Scientist: The target is bacterial thioredoxin 1: MADVYKTETITRAEVDSLDGVTVLDFGTNWCGHCRSAEPHIERALAEYPQINHIKVEDGPGRPLGRSYRVKLWPTLVFVRLGQELARVVRPTDAKVVGDAAAQATIPLSD

The starting nanobody is: QVQLQESGGGLVQPGGSLRLSCAASGFTVEYYLMSWVRQAPGEGREWVSSINGNKGKTYYADSVKGRFTIARDNVKNTLYLLMDSLKSDDTAVYYCARNRYNDPTLYSSWGQGTQVTVSS

Structure prediction before any mutation:
């Protein structure tokens, strides 16, 4: 089965502690925009194996998506050590996702 | 507190099989790049295998490809290394490690290791 949006089990505090670049992909399995965006997201992220891709099922009252002010699905939020590095809403091509991934993976300064 | 505990090592004959386990606590293995690294007597560390975040993509050193399988159980928060067709070259202490920055060359936490000995 292809990757699905899963009920959130990760908390905001746990997300903030992740030291690798992570993209939180908020959506639902019934969402047409999510299905349309999926091939673009997968193609772009294939070039960034260091980015952890977490698909989180979002909805009314769900704390993680509310904490990032997610309003539309899918929304991709690129984070590292509690910092939002980039955001993409309803991508329509892989370039938009890839540009955000490139921005998020700019190496840390010592 | 982050802890990693390996188990499952032992003495086996060439061609034999072993399954190593690594119980993790203090963090969720699903969200990190996780690795097995081994160290033979008198040698440096050699990366063996990694499994990335929640997608579970797997990576192997050429020396073990086709013989070893990395796996994990996210419910038990446990990492595995299934070793088949073992050779004397595989004799080493095997460590479970959590990578830093999702970088396969950087490690933030290690277990104490489990000894694997392959001899006739």
């Amino acid at each position: 089965m292809a990757d699905v949006y899963k009920t959130e089990t990760i908390t905001r505090a746990e997300v903030d502690s992740l030291d690798g670049v992570t993209v939180l992909d908020f959506g639902t399995n019934w969402c047409g925009h999510c299905r349309s965006a999926e091939p673009h997201i997968e193609r772009a992220l294939a070039e960034y194996p260091q980015i952890n891709h977490i698909k989180v099922e979002d909805g009314p009252g769900r704390p993680l998506g509310r904490s990032y002010r997610v309003k539309l699905w899918p929304t991709l939020v690129f984070v590292r050590l509690g910092q939002e590095l980039a955001r993409v809403v309803r991508p329509t091509d892989a370039k938009v996702v890839g540009d955000a991934a490139a921005q998020a993976t700019i190496p840390l300064s010592d | 507190q982050v802890q990693l505990q390996e188990s499952g090592g032992g003495l086996v004959q060439p061609g034999g099989s072993l399954r190593l386990s690594c119980a993790a606590s203090g963090f969720t293995v699903e969200y990190y790049l996780m690795s097995w690294v081994r160290q033979a007597p008198g040698e440096g560390r050699e990366w063996v295998s990694s499994i990335n975040g929640n997608k579970g993509k797997t990576y192997y050193a050429d020396s073990v490809k086709g013989r070893f399988t990395i796996a994990r159980d996210n419910v038990k928060n446990t990492l595995y290394l299934l070793m088949d067709s073992l050779k004397s070259d595989d004799t080493a202490v095997y460590y479970c490690a959590r990578n830093r920055y999702n970088d396969p060359t950087l490690y933030s936490s290690w277990g104490q290791g489990t000894q694997v000995t392959v001899s006739s």

Where do they meet?

Colleague: Numbering runs sequentially along each chain, without an antibody scheme. The binder's CDR1 lies against target Thr9, Ile10, Glu14 and Leu18. CDR2 meets the target's Asn52 to Ile54 strand and the acidic Asp3 and Glu42, while CDR3 reaches target loops at Asp19, Gly20, Gln50 and Leu108. Every structure and outcome here is a computer prediction, with nothing measured at the bench.

Scientist: What does p.Gly53Pro/p.Asn102Thr do to the binder?

Colleague: Gly53 in CDR2 grazes target Asn52. Asn102 in CDR3 rests against target Gly20 and Gln50, hydrogen-bonding to the latter's backbone. Computed binding goes down sharply, so the start remains our reference, the best design so far. No reliable pose emerges, and the two effects can't be separated.

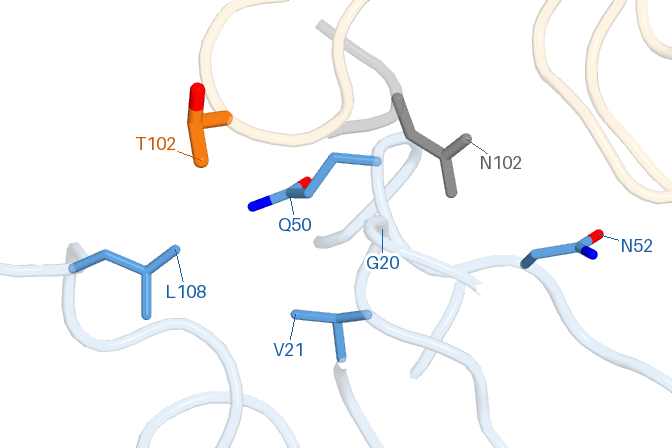
Binder p.Asn102Thr is overlaid on the reference pose near target Gly20 and Gln50, with the old side chain gray, the new orange and target residues blue. Only one of the repeated predictions is pictured each time, with dashes for its possible hydrogen bonds; only those that persist from model to model count as bonds in the text.

Scientist: And p.Gly53Pro/p.Asn54Ser/p.Asn102Thr?

Colleague: This also replaces CDR2's Asn54, which touches target Ile54 and makes a backbone hydrogen bond to target Asn52. The design is expected to be a much weaker binder than the reference. Its placement is uncertain, and serine evidently doesn't rescue the pair.

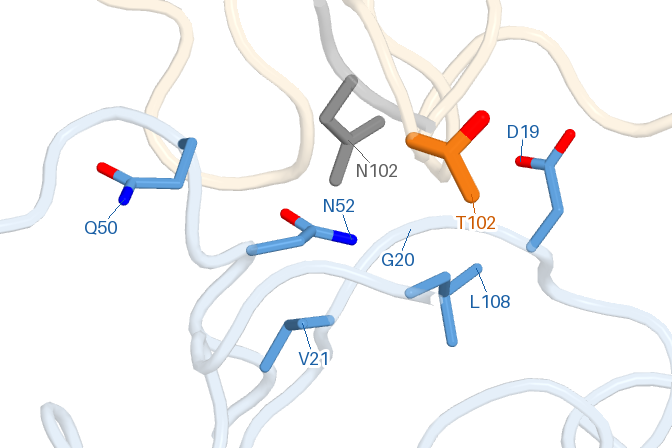
Binder p.Asn102Thr is overlaid on the reference pose beside target Asp19, Gly20 and Gln50.

Scientist: What about p.Tyr101Lys/p.Asn102Thr?

Colleague: Next to Asn102, binder Tyr101 leans on target Asp19 and Leu108, with a backbone hydrogen bond to Asp19. The pair is predicted to destabilize the complex greatly. Lysine could in principle pair with aspartate, but there is no dependable structure to support that.

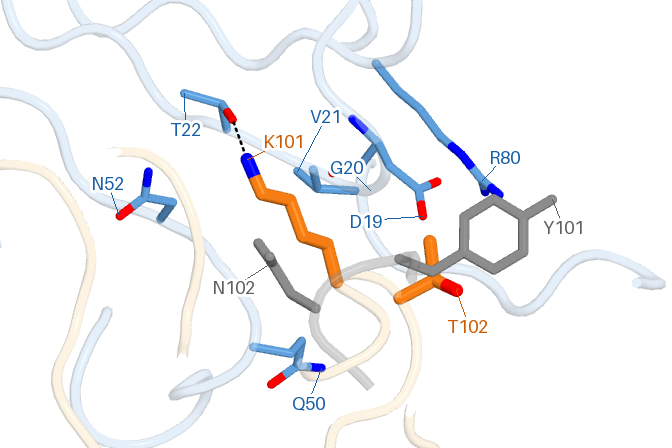
Binder p.Tyr101Lys/p.Asn102Thr appears with target Asp19, Gly20 and Gln50.

Scientist: How does p.Tyr31Ile/p.Tyr59Phe/p.Tyr101His fare?

Colleague: Besides Tyr101, it changes CDR2's Tyr59, which skims target Pro49, and CDR1's Tyr31, which contacts target Ile10, Glu14 and Ile54 and hydrogen-bonds to Thr9 and, by its backbone, Asn52. It is computed to be highly unfavorable. No convincing pose remains; lost aromatic packing may contribute, but no single mutation can be blamed.

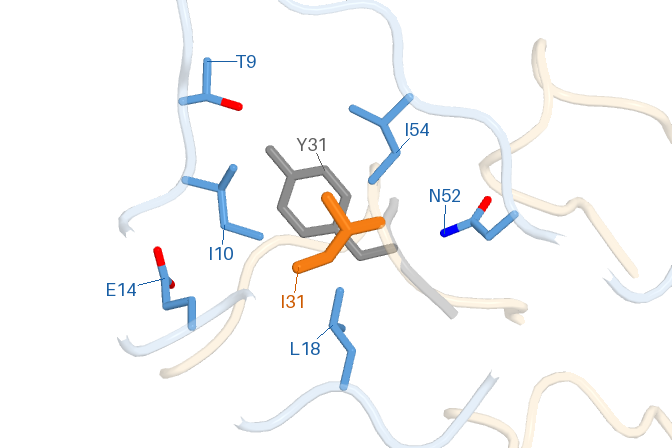
Binder p.Tyr31Ile appears among target Thr9, Ile10, Glu14 and Ile54.

Scientist: And p.Gly53Pro alone?

Colleague: Replacing that glycine, with its faint touch on target Asn52, is expected to give a weaker binder. The pose is unreliable, so contacts can't say why. Proline restricts the backbone, perhaps awkwardly in this version of the loop.

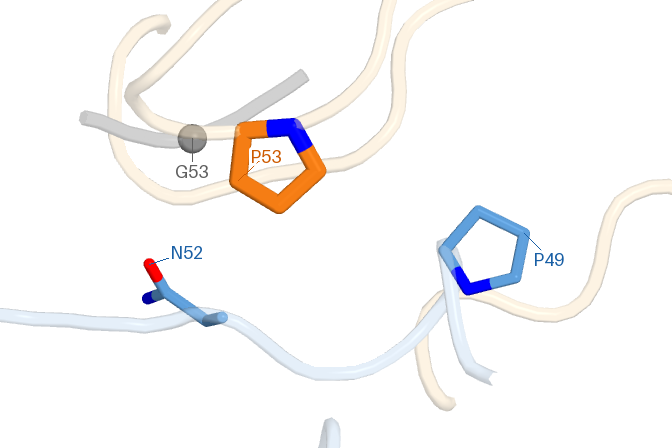
Binder p.Gly53Pro appears with target Pro49 and Asn52.

Scientist: What of p.Gly53Pro/p.Asn54Ser/p.Tyr107Phe?

Colleague: Gly53 and Asn54 face target Asn52, while CDR3's Tyr107 has no lasting target contact. Computed binding goes up, making this the reference. Pro53 now nestles against target Asn52 and Ser54 hydrogen-bonds to it, although binder Tyr31 loses its backbone bond there. Serine may accommodate the rigid proline, but Phe107, still off the interface, could contribute indirectly.

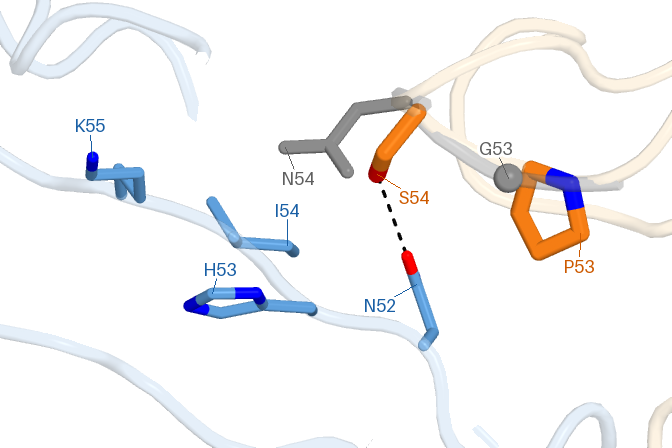
Binder p.Gly53Pro/p.Asn54Ser appears alongside target Asn52, His53 and Ile54.

Scientist: From there, what does p.Thr28His/p.Asn102Arg do?

Colleague: Thr28 in CDR1 hydrogen-bonds to target Glu14, and Asn102 still holds the backbone of target Gln50. The change is computed to be strongly unfavorable. The binder can't be placed reliably; possibly the larger side chains don't fit these short polar contacts.

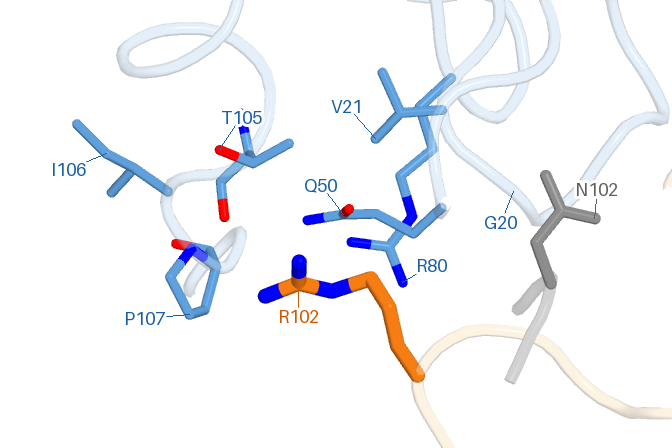
Binder p.Asn102Arg is overlaid on the reference pose near target Gln50, Arg80 and Pro107.

Scientist: And p.Asn102Thr by itself?

Colleague: It replaces the amide bonded to target Gln50, and is predicted to destabilize the complex severely. There is no trustworthy pose. Threonine is shorter and branched, so it may be unable to keep a bond this arrangement relies on.

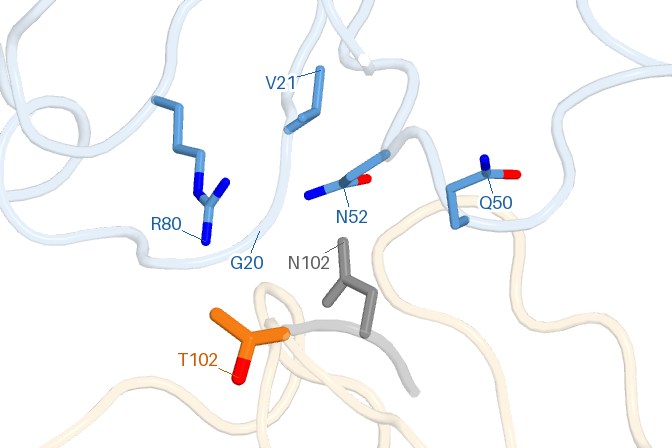
Binder p.Asn102Thr is overlaid on the reference pose by target Gly20, Val21 and Gln50.

Scientist: What happens with p.Lys55Gly?

Colleague: Lys55 in CDR2 forms a salt bridge with target Glu42, touches Asp3 and hydrogen-bonds to His53. Computed binding goes down. Glycine keeps no steady contact, suggesting that this acidic patch suits a long, positive side chain.

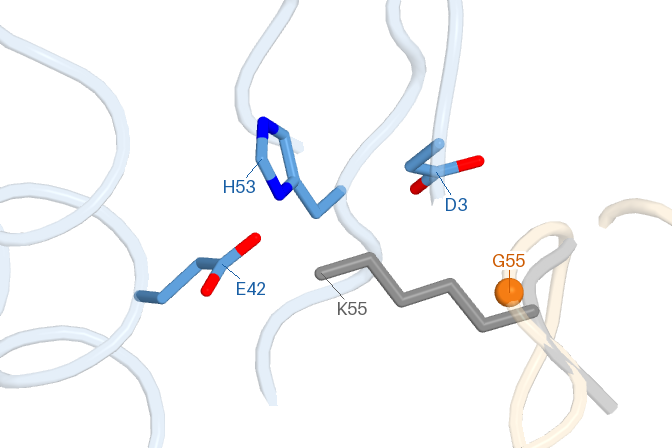
Binder p.Lys55Gly appears with target Asp3, Glu42 and His53.

Scientist: And p.Pro53Gly/p.Lys55Gly?

Colleague: That removes both the lysine and the proline lying against target Asn52. It is expected to be a weaker binder than the reference. Gly53 only brushes target Asn52, and Gly55 target Asp3, while binder Ser54 switches to a backbone bond with that asparagine. The lost side-chain contacts probably account for the decline.

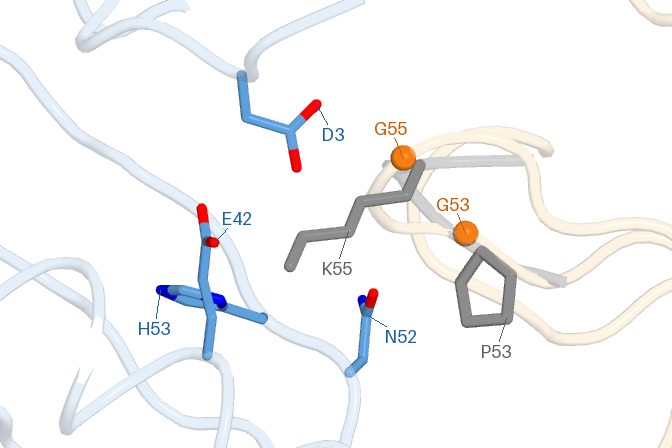
Binder p.Pro53Gly/p.Lys55Gly appears near target Asp3, Glu42, Asn52 and His53.

Scientist: How about p.Tyr31Phe/p.Asn52Ser?

Colleague: Tyr31 hydrogen-bonds to target Thr9 and covers Ile10 and Ile54; the binder's own Asn52, in CDR2, just reaches target Pro49. The pair is predicted to stabilize the complex and becomes the reference. Phe31 keeps both isoleucine contacts without the hydrogen bond, and Ser52 has no persistent partner. The hydroxyl seems dispensable, but the contacts don't explain the gain or assign it to either mutation.

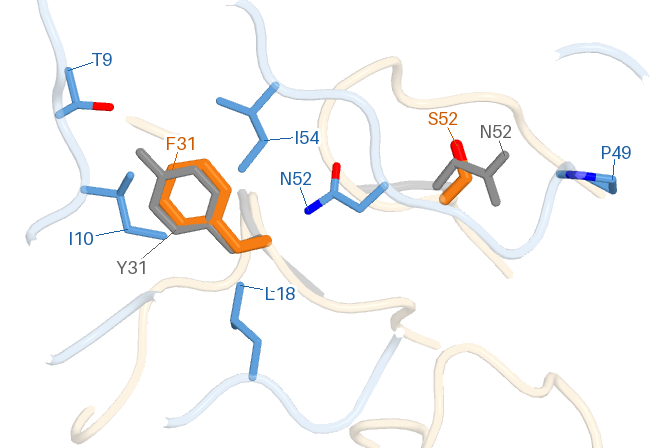
Binder p.Tyr31Phe/p.Asn52Ser appears with target Thr9, Ile10, Pro49 and Ile54.

Scientist: Then p.Phe31Val?

Colleague: Swapping out the ring that lies on target Ile10 and Ile54 is computed to be unfavorable. Valine still touches both and adds a backbone bond to target Asn52. Binder Thr28 also gains contact with target Ile10, and binder Glu30 a salt bridge with target Lys6. Those additions don't explain a loss; perhaps valine covers the hydrophobic patch less fully.

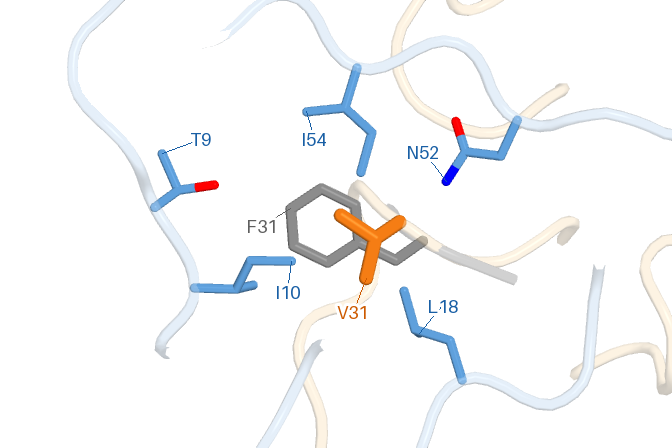
Binder p.Phe31Val appears among target Ile10, Leu18, Asn52 and Ile54.

Scientist: What does p.Thr28Tyr do?

Colleague: It replaces the threonine hydrogen-bonded to target Glu14, and computed binding goes down. Tyrosine keeps that bond and adds packing against the glutamate, so the contacts offer no clear reason.

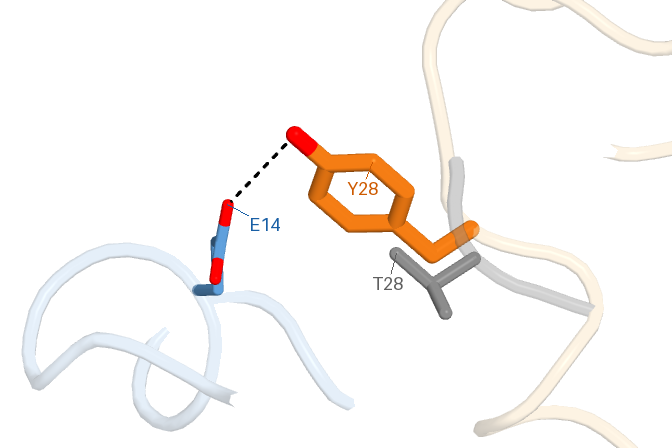
Binder p.Thr28Tyr appears beside target Glu14.

Scientist: And p.Lys55Tyr/p.Tyr59Leu/p.Asn102Ala?

Colleague: In the reference, binder Lys55 engages target Glu42 and His53, binder Tyr59 has no regular contact, and Asn102 bonds to target Gln50. This is expected to be a far weaker binder. No pose is dependable, plausibly because a charge and a hydrogen-bonding group disappear together.

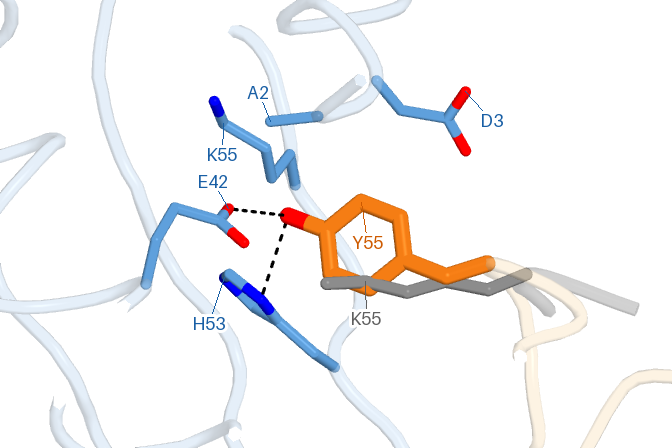
Binder p.Lys55Tyr appears with target Asp3, Glu42 and His53.

Scientist: What about p.Phe31Thr/p.Lys55Tyr/p.Asn102His?

Colleague: The old residues meet the target's isoleucine pair, Glu42 and Gln50, respectively. Computed binding goes down steeply. The placement is unresolved, and altering contacts in all three loops leaves the individual costs unknown.

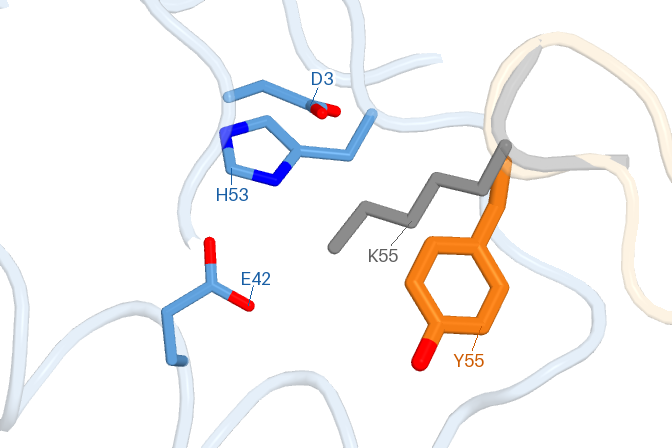
Binder p.Lys55Tyr is overlaid on the reference pose near target Asp3, Glu42 and His53.

Scientist: What does p.Asn102Thr do on the present reference?

Colleague: Asn102 still lies against target Gln50 and bonds to its backbone. Here the mutation is predicted to stabilize the complex greatly, and the design becomes the reference. The pose shifts, with Thr102 against target Pro107. Binder Phe31 leaves target Ile54 for Leu18 and Asn52, binder Tyr32 trades target Leu18 for a hydrogen bond to Asp19's backbone, and binder Thr28 releases target Glu14.

The same mutation is very unfavorable before p.Tyr31Phe/p.Asn52Ser, the only difference between the two backgrounds. One or both of those changes presumably permit the new arrangement.

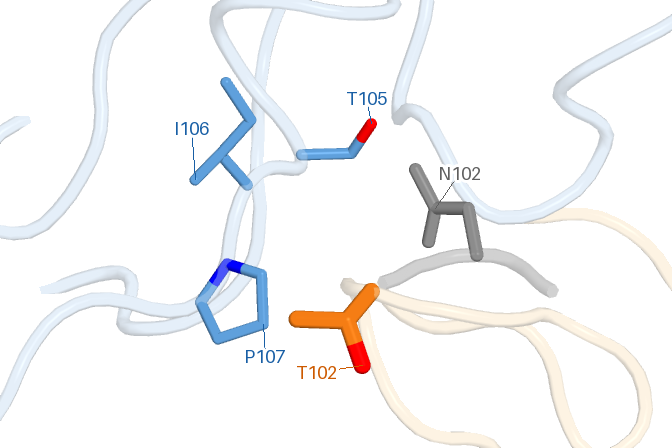
Binder p.Asn102Thr appears near target Thr105, Ile106 and Pro107, with the earlier binder overlaid on the variant's pose.

Scientist: And p.Pro53Glu?

Colleague: Pro53 sits against target Asn52, and this replacement is computed to be very unfavorable. No credible pose results. Glutamate frees the backbone and brings negative charge to a loop facing acidic target residues; either could hurt.

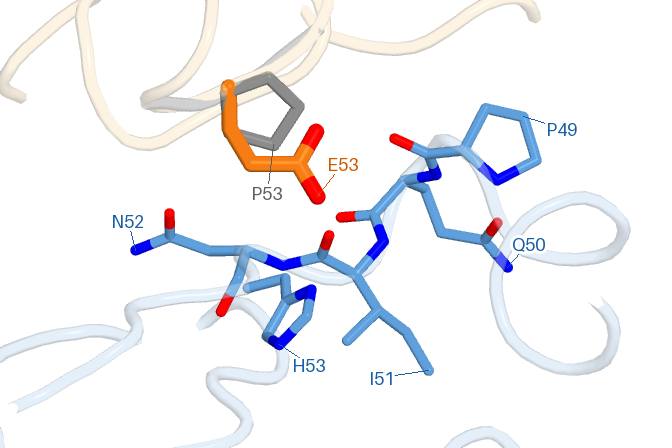
Binder p.Pro53Glu is overlaid on the reference pose by target Pro49, Asn52 and His53.

Scientist: Which design is best overall?

Colleague: The one carrying p.Tyr31Phe/p.Asn52Ser/p.Gly53Pro/p.Asn54Ser/p.Asn102Thr/p.Tyr107Phe, expected to be a much stronger binder than the start: QVQLQESGGGLVQPGGSLRLSCAASGFTVEFYLMSWVRQAPGEGREWVSSISPSKGKTYYADSVKGRFTIARDNVKNTLYLLMDSLKSDDTAVYYCARNRYTDPTLFSSWGQGTQVTVSS

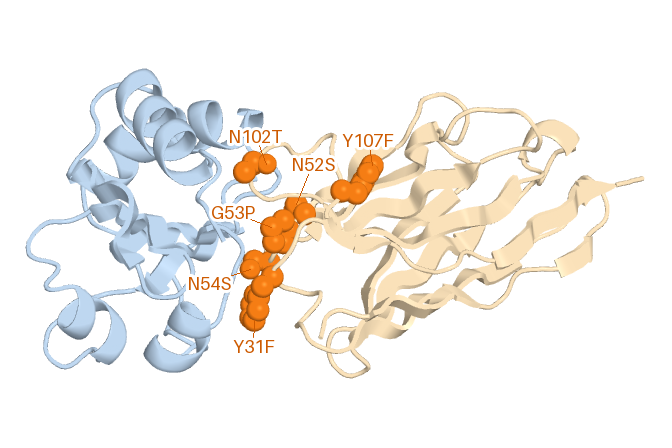
The whole final complex shows the target in pale blue and the binder in pale orange, with side chains that differ from the start as orange spheres.

Scientist: So what does this target want from a binder?

Colleague: The predictions favor an aromatic ring at binder position 31, against target Ile10 and Leu18, and a long, positive side chain at binder position 55, by target Asp3 and His53. Between them, they favor proline at 53 together with a small hydrogen-bonding serine at 54, both meeting target Asn52. Binder position 102 depends on context: threonine against target Pro107 is preferred once binder Phe31 and Ser52 are present, and asparagine before that.

The modelled interface also rests on binder Tyr32 and Arg98 holding target Asp19, binder Tyr101 against target Val21, Arg80 and Thr105, and binder Leu33 and Pro104 against target Pro49 and Gln50, though no design changes these individually.

In the binder, the predictions argue against valine at 31, glycine at 55, glutamate at 53 and tyrosine at 28. They also caution against judging by added contacts alone, or dismissing a mutation on the strength of one background.